# Designing a minibinder against an SRPBCC family protein

The target is an SRPBCC family protein from a Geodermatophilaceae bacterium.

Target sequence: MSSSRIVSDSIVIDSPPERIFDILADPRQHRLIDGSGALQGTVSGPERLSHGARFGMHMRIGLPYRVTNTVIEYDENRRIAWQHLARHTWRYELEPAADGVRVTESWDWSTSPVARLMEFARFPAKNKNSIRATLIRLKRAAEATRGTEAEPTRGTEAEPG

Starting binder sequence: SDRERADRFAAENEAYARELLRRARRYRERIEELEERGEEEDEEEIEALEELREQNIRGARILLAAVARYRETGDIDVVKRALEQVFGLGPAQ

Computed backbone of the complex, before any changes:
């Protein structure tokens, strides 16, 4: 019972937290940042997530399938988390950092009734790799949007703290 | 042994598939309850419950088929891949 059942990673993104969170709260943008390679697109859900929102995703690992997620935590520009039938949680947390916004993505399977099945199938290692890949893609997407929106004033954006 | 662990893993996946079917039955019962009330404000919840019910049924079918195939062939990776389909991988999950 003493083992931790959470994997996480963090990255610093040079972007306003609102821009980062807009990507996370828009399920149709998840395909652009998905580090697993399995996400094919959005099947259902609102244009913008909120607490209790449900959203469906079209996935493929060999064969196509669909999953439905429910948003269980939502704090605008700070935290969003969702869960599906296995009761494991994907979570994003945004907090200020000296050089931008620190975004932590985590996968928590401590509440899952099938925690040991996922460990046997090596999901923790696979999801740790997916988390890192997703954070890199999220950084790229958020920072690229910054660069294309306003023909930037470069000197004002890069000096956090 | 590896075979004994794989057999246990398959049996646990089968048990979980049956739990998914029990959840799907509870979703159907809730849907029927809301439909009997006939309130328009419940239509969005009914749709969400139907998606959850379908997800549970599909997940159970995938796991049960994989367990059956493992028992015929001895290939436990079929069950592991089925779990990946049911749970998904990456941040969309």
């Amino acid at each position: 019972m003493s083992s931790s059942r959470i994997v996480s990673d963090s990255i610093v993104i040079d972007s306003p937290p609102e821009r980062i969170f807009d990507i996370l709260a828009d399920p149709r943008q998840h395909r652009l940042i998905d580090g697993s390679g399995a996400l094919q697109g959005t099947v259902s859900g609102p244009e913008r997530l909120s607490h209790g929102a449900r959203f469906g995703m079209h996935m493929r690992i060999g064969l196509p399938y669909r999953v439905t997620n429910t948003v269980i935590e939502y704090d605008e520009n700070r935290r969003i988390a969702w869960q599906h039938l296995a009761r494991h949680t994907w979570r994003y947390e945004l907090e200020p950092a000296a050089d931008g916004v620190r975004v932590t993505e985590s996968w928590d399977w401590s509440t899952s009734p099938v925690a040991r099945l996922m460990e046997f199938a090596r999901f923790p290692a696979k999801n740790k790799n997916s988390i890192r890949a997703t954070l890199i893609r999220l950084k790229r997407a958020a920072e690229a949007t910054r660069g294309t929106e306003a023909e930037p004033t470069r000197g004002t954006e890069a000096e956090p703290g | 042994s590896d075979r004994e662990r794989a057999d246990r893993f398959a049996a646990e996946n089968e048990a979980y598939a049956r739990e998914l079917l029990r959840r799907a039955r509870r979703y159907r019962e809730r849907i029927e309850e809301l439909e009997e009330r006939g309130e328009e404000e419940d239509e969005e919840e009914i749709e969400a419950l139907e998606e959850l019910r379908e997800q549970n049924i599909r997940g159970a079918r995938i796991l049960l088929a994989a367990v059956a195939r493992y028992r015929e062939t001895g290939d436990i990776d079929v069950v592991k891949r089925a779990l990946e389909q049911v749970f998904g991988l990456g941040p969309a999950q």

All structures and outcomes here are computed predictions, plausible but untested by experiment.

1. Is Phe9→Met with Gln55→Leu an upgrade over the starting binder? No, it's a predicted downgrade. Originally, Phe9 in helix 1 rests against target Leu117 and Phe120, while Gln55 in helix 2 touches target Val67 and Leu85 and hydrogen-bonds to the Thr68 backbone. A leucine side chain cannot make that bond, but the variant has no reliable pose, and either substitution could be responsible. The starting binder remains the template, meaning the best design so far.

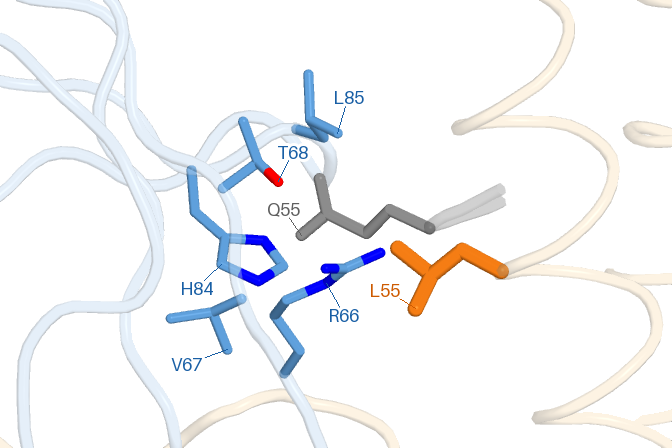
Binder Gln55→Leu is shown with target Val67, Thr68 and Leu85, with the old side chain gray, the new one orange and target residues blue. These views use one predicted model apiece and draw its polar contacts as dashes; the description keeps to bonds found in a majority of the models.

2. Which direction does affinity move with Gln55→Met alone? Downward, in the prediction. Methionine is about as long as glutamine but lacks its hydrogen-bonding amide. No dependable pose emerges, so the loss of the bond to target Thr68 is an inferred cause.

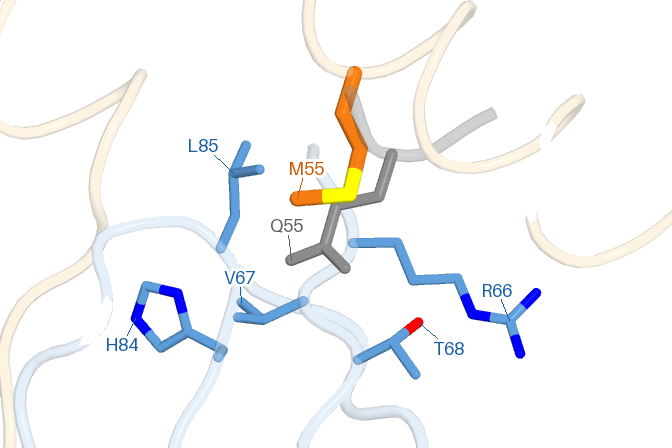
Binder Gln55→Met is shown near target Val67, Thr68, His84 and Leu85.

3. What is the expected outcome of Glu54→Gln, Gln55→Ser, Val86→Leu and Pro91→Val? Binding is likely impaired relative to the template. There, Glu54 has no lasting contact, Val86 grazes target Leu85, and Pro91 in the binder's tail meets target Trp82 and Tyr92. Serine may be too short to replace Gln55, and removing proline may loosen the tail, but the variant's placement is too uncertain to tell.

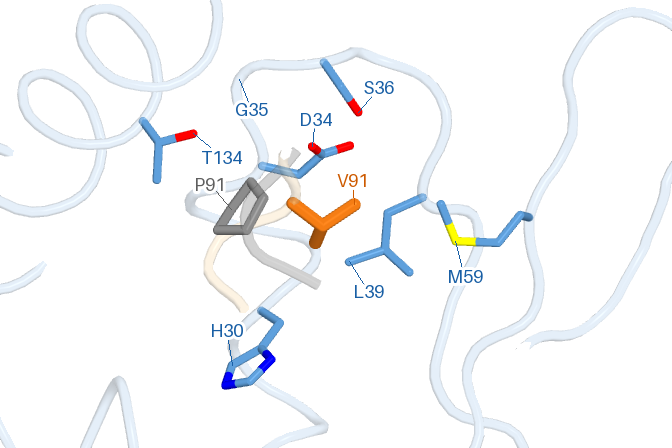
Binder Pro91→Val is shown with target His30, Asp34, Ser36 and Leu39.

4. Is binding gained or reduced with Lys80→Ile and Ala92→Glu? Gained, as modelled, and this becomes the template. In helix 3, Ile80 keeps lysine's contacts with target Phe120 and Ala121, a nonpolar patch that plausibly prefers an uncharged neighbor. Glu92 stays against target Leu39, gives up a backbone bond to Asn69 and reaches His30 and Asp34. Neither substitution can be credited alone.

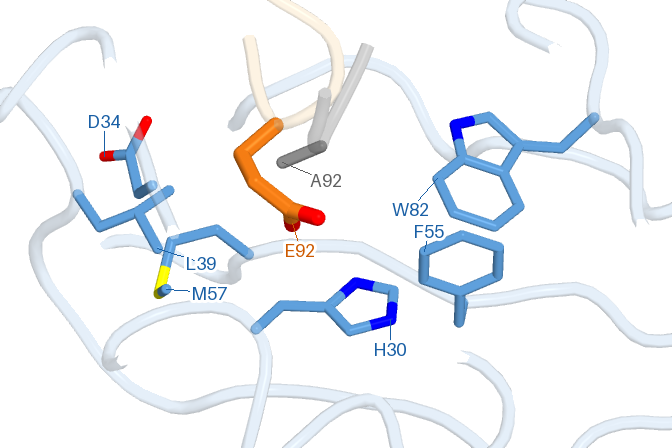
Binder Ala92→Glu is shown beside target His30, Asp34 and Leu39.

5. If you tried Arg23→Met, Gln55→Met, Gly90→Asp and Glu92→Leu, what would you anticipate? A decline in predicted binding. In the template, Arg23 hydrogen-bonds to the backbone of target Leu85, Gln55 now leans on target Tyr65, and the Gly90 backbone bonds to target Asn127. Leucine may also suit the polar target residues His30 and Asp34 poorly. No trustworthy pose separates these effects, though Gln55→Met is already unfavorable alone.

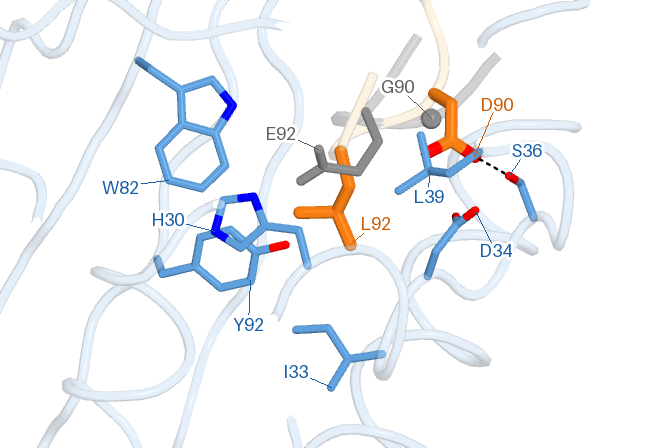
Binder Glu92→Leu and Gly90→Asp are shown with target His30, Asp34, Ser36 and Leu39.

6. How would you characterise the outcome of Glu84→Met with Val86→Phe? Severely impaired binding is predicted. In helix 3, Glu84 lies against target Phe123 and forms a salt bridge with Lys126, which neutral methionine cannot keep. Phenylalanine may also crowd the spot where valine just brushes target Leu85. Both explanations are inferences, since the variant cannot be placed reliably.

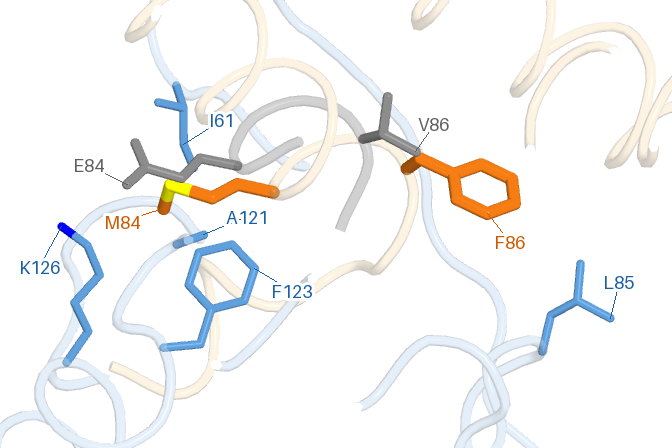
Binder Glu84→Met and Val86→Phe are shown with target Leu85, Phe123 and Lys126.

7. Is Tyr16→Met an upgrade over the template? No, it's a computed downgrade. Tyr16 in helix 1 sits against target Val114, and the methionine variant finds no convincing pose. A broad, rigid ring probably covers this surface better than a flexible chain.

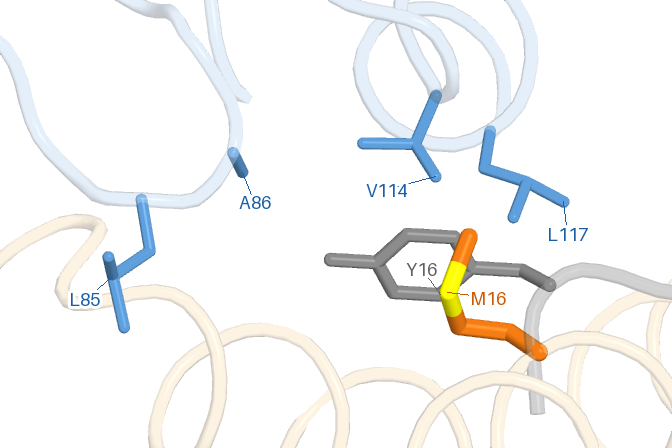
Binder Tyr16→Met is shown near target Leu85, Ala86, Val114 and Leu117.

8. Which way does affinity move with Arg58→Gly? Upward, by prediction, and the substitution is carried forward. Arg58 in helix 2 touches target Pro64, whereas glycine makes no persistent contact. Elsewhere, binder Leu83 gains contact with target Phe123. Removing a long side chain may let the binder settle better, though the local contacts alone do not explain the gain.

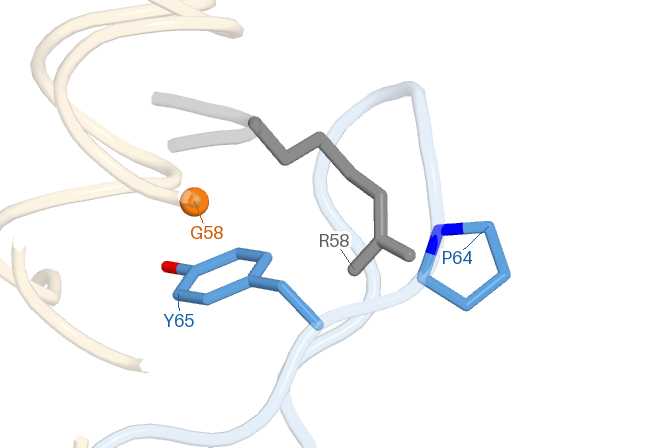
Binder Arg58→Gly is shown beside target Pro64 and Tyr65.

9. What outcome is expected from Glu84→Trp with Phe87→Tyr? Binding is likely impaired relative to the template. Trp84 touches target Phe123 and Lys126 and bonds to the Ala121 backbone, but the salt bridge is gone. Tyr87 keeps phenylalanine's nonpolar contacts and adds target His84, while losing a backbone bond to His88. The missing charge pair or a hydroxyl in greasy surroundings could account for the cost.

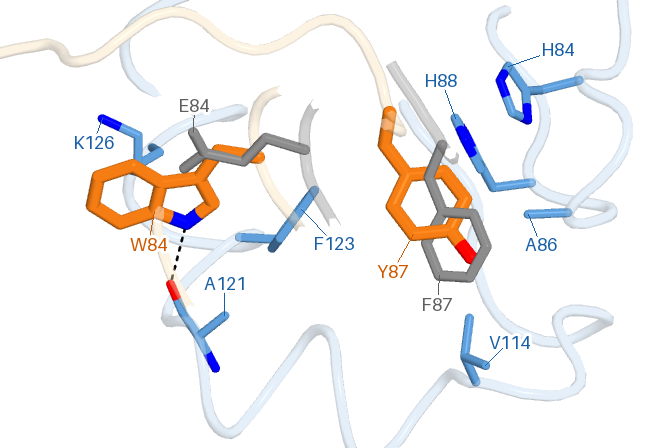
Binder Phe87→Tyr and Glu84→Trp are shown with target His84, His88, Phe123 and Lys126.

10. Is binding gained or reduced with Gly59→Ala and Glu92→Ala? Gained, in the computation, giving a new template. Ala59 reaches target Tyr65, where glycine has no steady contact, and alanine also generally stabilizes helices. Position 92, alanine once more, loses target Leu39 and a hydrogen bond to His30 but lies against His30 and Asp34. Either substitution could supply the benefit.

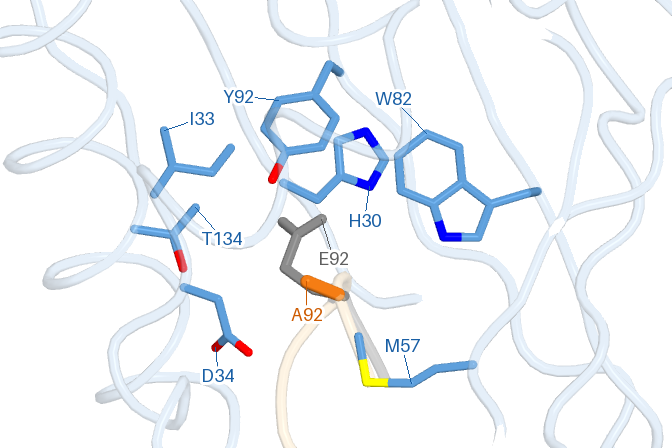
Binder Glu92→Ala is shown with target His30, Ile33 and Asp34.

11. If you tried Arg23→Tyr, what would you anticipate? Essentially no change in predicted binding, so the template stays. Arg23 in helix 1 bonds to the backbone of target Leu85 but sits near the like-charged target Arg87. Tyrosine makes no stable contact, so losing the bond and relieving the repulsion may cancel out.

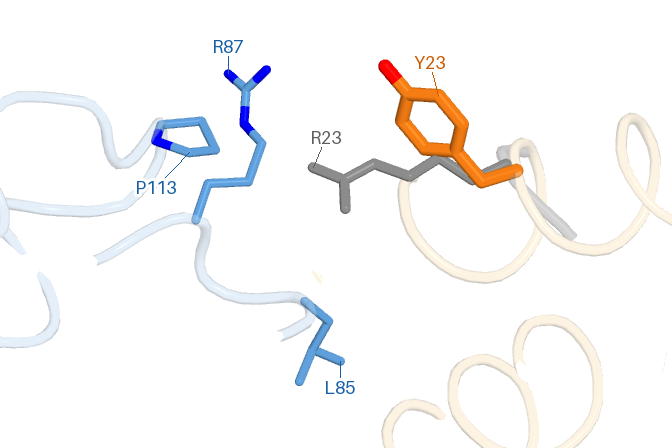
Binder Arg23→Tyr is shown near target Leu85, Arg87 and Pro113.

12. How would you characterise Ala6→Leu, Tyr16→Trp, Asn56→Ala and Phe87→Leu together? Predicted binding improves, and all four enter the template. Leu6 newly reaches target Phe120, Trp16 covers target Ala86 as well as Val114, and Ala56 skims target Leu85. Leu87 gives up target Ala86 and Val114, keeps Met118 and Phe123, and bonds through its backbone to His88 as well as His84. Binder Glu54 also gains a salt bridge with target Arg66, and Gln55 gains hydrogen bonds to target Thr68 and His84. The larger residue at 16 may complement the smaller one at 87, but no substitution is isolated.

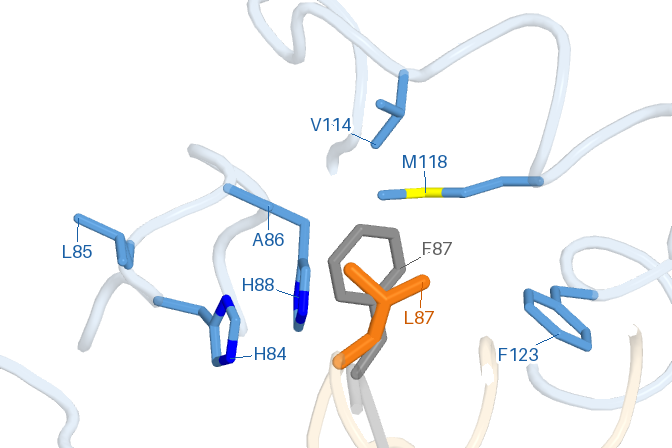
Binder Phe87→Leu is shown among target His84, His88, Met118 and Phe123.

13. Is Phe9→Leu an upgrade over the template? No, it's a modelled downgrade. Leucine retains contact with target Leu117 and Phe120 and adds Arg116. However, binder Arg8 now approaches that same positive residue, and binder Leu87 loses its backbone bond to target His88. The aromatic ring may help hold the whole binder in position, which would also fit the methionine result in trial 1.

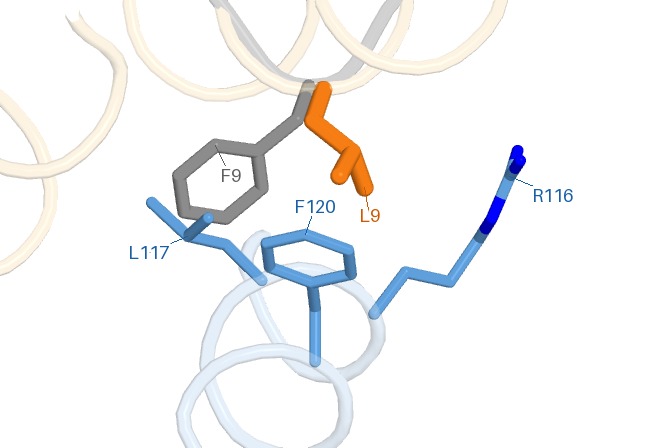
Binder Phe9→Leu is shown with target Arg116, Leu117 and Phe120, with the old binder laid onto the new pose.

14. Which direction does affinity move with Arg5→Phe and Gln93→Leu? Sharply downward, in the prediction. Phe5 touches target Phe120 as arginine does, but binder Leu6 loses that contact, and binder Ile80 parts from target Phe123. The terminal residue goes from grazing target Asp34, Asn69 and Trp90 to lying on Phe55, Gly56 and Met57. The added hydrophobic groups may compete with existing packing.

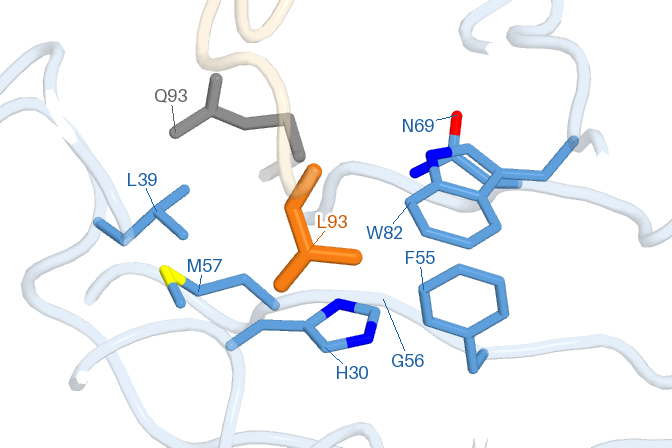
Binder Gln93→Leu is shown with target Phe55, Gly56, Met57 and Asn69.

15. What is the expected outcome of Glu54→Arg with Leu83→Phe? Binding is likely weaker than the template's. Reversing the charge at 54 removes the salt bridge to target Arg66. Phe83 adds target Val114 and Met118 to leucine's contacts with Leu117 and Phe123, yet binder Gln55 loses target Val67 and its bond to His84. The extra packing on helix 3 apparently fails to offset the losses on helix 2.

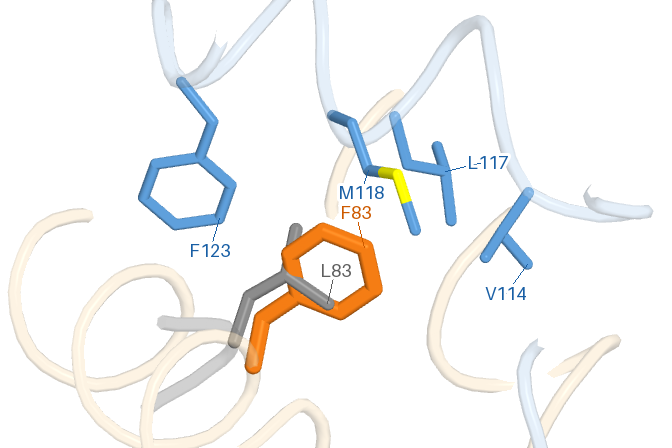
Binder Leu83→Phe is shown among target Val114, Leu117, Met118 and Phe123.

16. Is binding gained or reduced with Phe9→Trp, Leu83→Trp, Glu84→Trp and Gln93→Tyr? Greatly reduced, as computed. Three tryptophans replace residues that already fit against target Leu117, Phe120 and Phe123, and the charge pairing with Lys126 is removed. Gln93 has only glancing contacts to lose. Crowding and the missing salt bridge are plausible causes, with no reliable pose to confirm them.

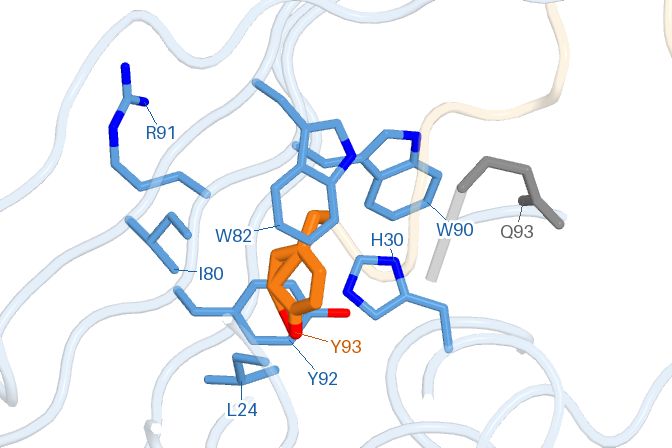
Binder Gln93→Tyr is shown near target His30, Trp82, Trp90 and Tyr92, with the variant laid onto the earlier design's pose.

17. If you tried Gln55→Glu with Gly90→His, what would you anticipate? Essentially no change in modelled binding, and the template stands. Glutamate has nearly glutamine's shape, keeps the hydrogen bonds to target Thr68 and His84, and also touches Arg66. That may explain why it is tolerated where methionine is not. His90 only brushes the target around Ser36 and Asn127, where glycine has no lasting contact.

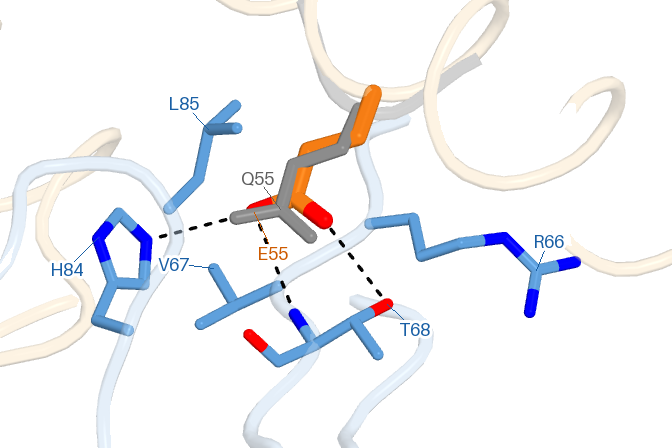
Binder Gln55→Glu is shown with target Arg66, Val67, Thr68, His84 and Leu85.

The best design overall comes from trial 12 and is predicted to bind far better than the start. It carries Ala6→Leu, Tyr16→Trp, Asn56→Ala, Arg58→Gly, Gly59→Ala, Lys80→Ile and Phe87→Leu, with position 92 back at alanine.

Final binder sequence: SDRERLDRFAAENEAWARELLRRARRYRERIEELEERGEEEDEEEIEALEELREQAIGAARILLAAVARYRETGDIDVVIRALEQVLGLGPAQ

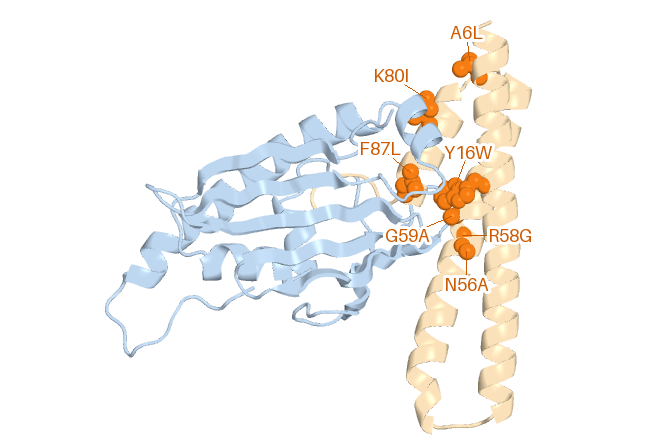
The final complex is shown with the target pale blue, the binder pale orange and side chains that differ from the start as orange spheres.

What does this target want from a binder? The predictions favor well-fitted nonpolar cover for target Val114, Leu117, Met118, Phe120 and Phe123. On the binder, that means phenylalanine at 9, an aromatic ring at 16, and aliphatic side chains at 6, 80, 83 and 87, although the aliphatic choices are tested only in combinations. The backbone of binder residues 85 to 87 adds hydrogen bonds to target Tyr65, His84 and His88.

Around this core, the predictions favor glutamine or glutamate at binder position 55, facing target Thr68 and His84, and small residues at 58 and 59. They also favor keeping the binder's acidic residues: Glu51 pairs with target Arg54 and Arg66, Glu54 with target Arg66, and Glu84 with target Lys126. They disfavor designs that drop the rings at 9 or 16, put a nonpolar or short side chain at 55, remove the negative charge at 54 or 84, or load bulky hydrophobic groups onto helix 3 and the binder's ends.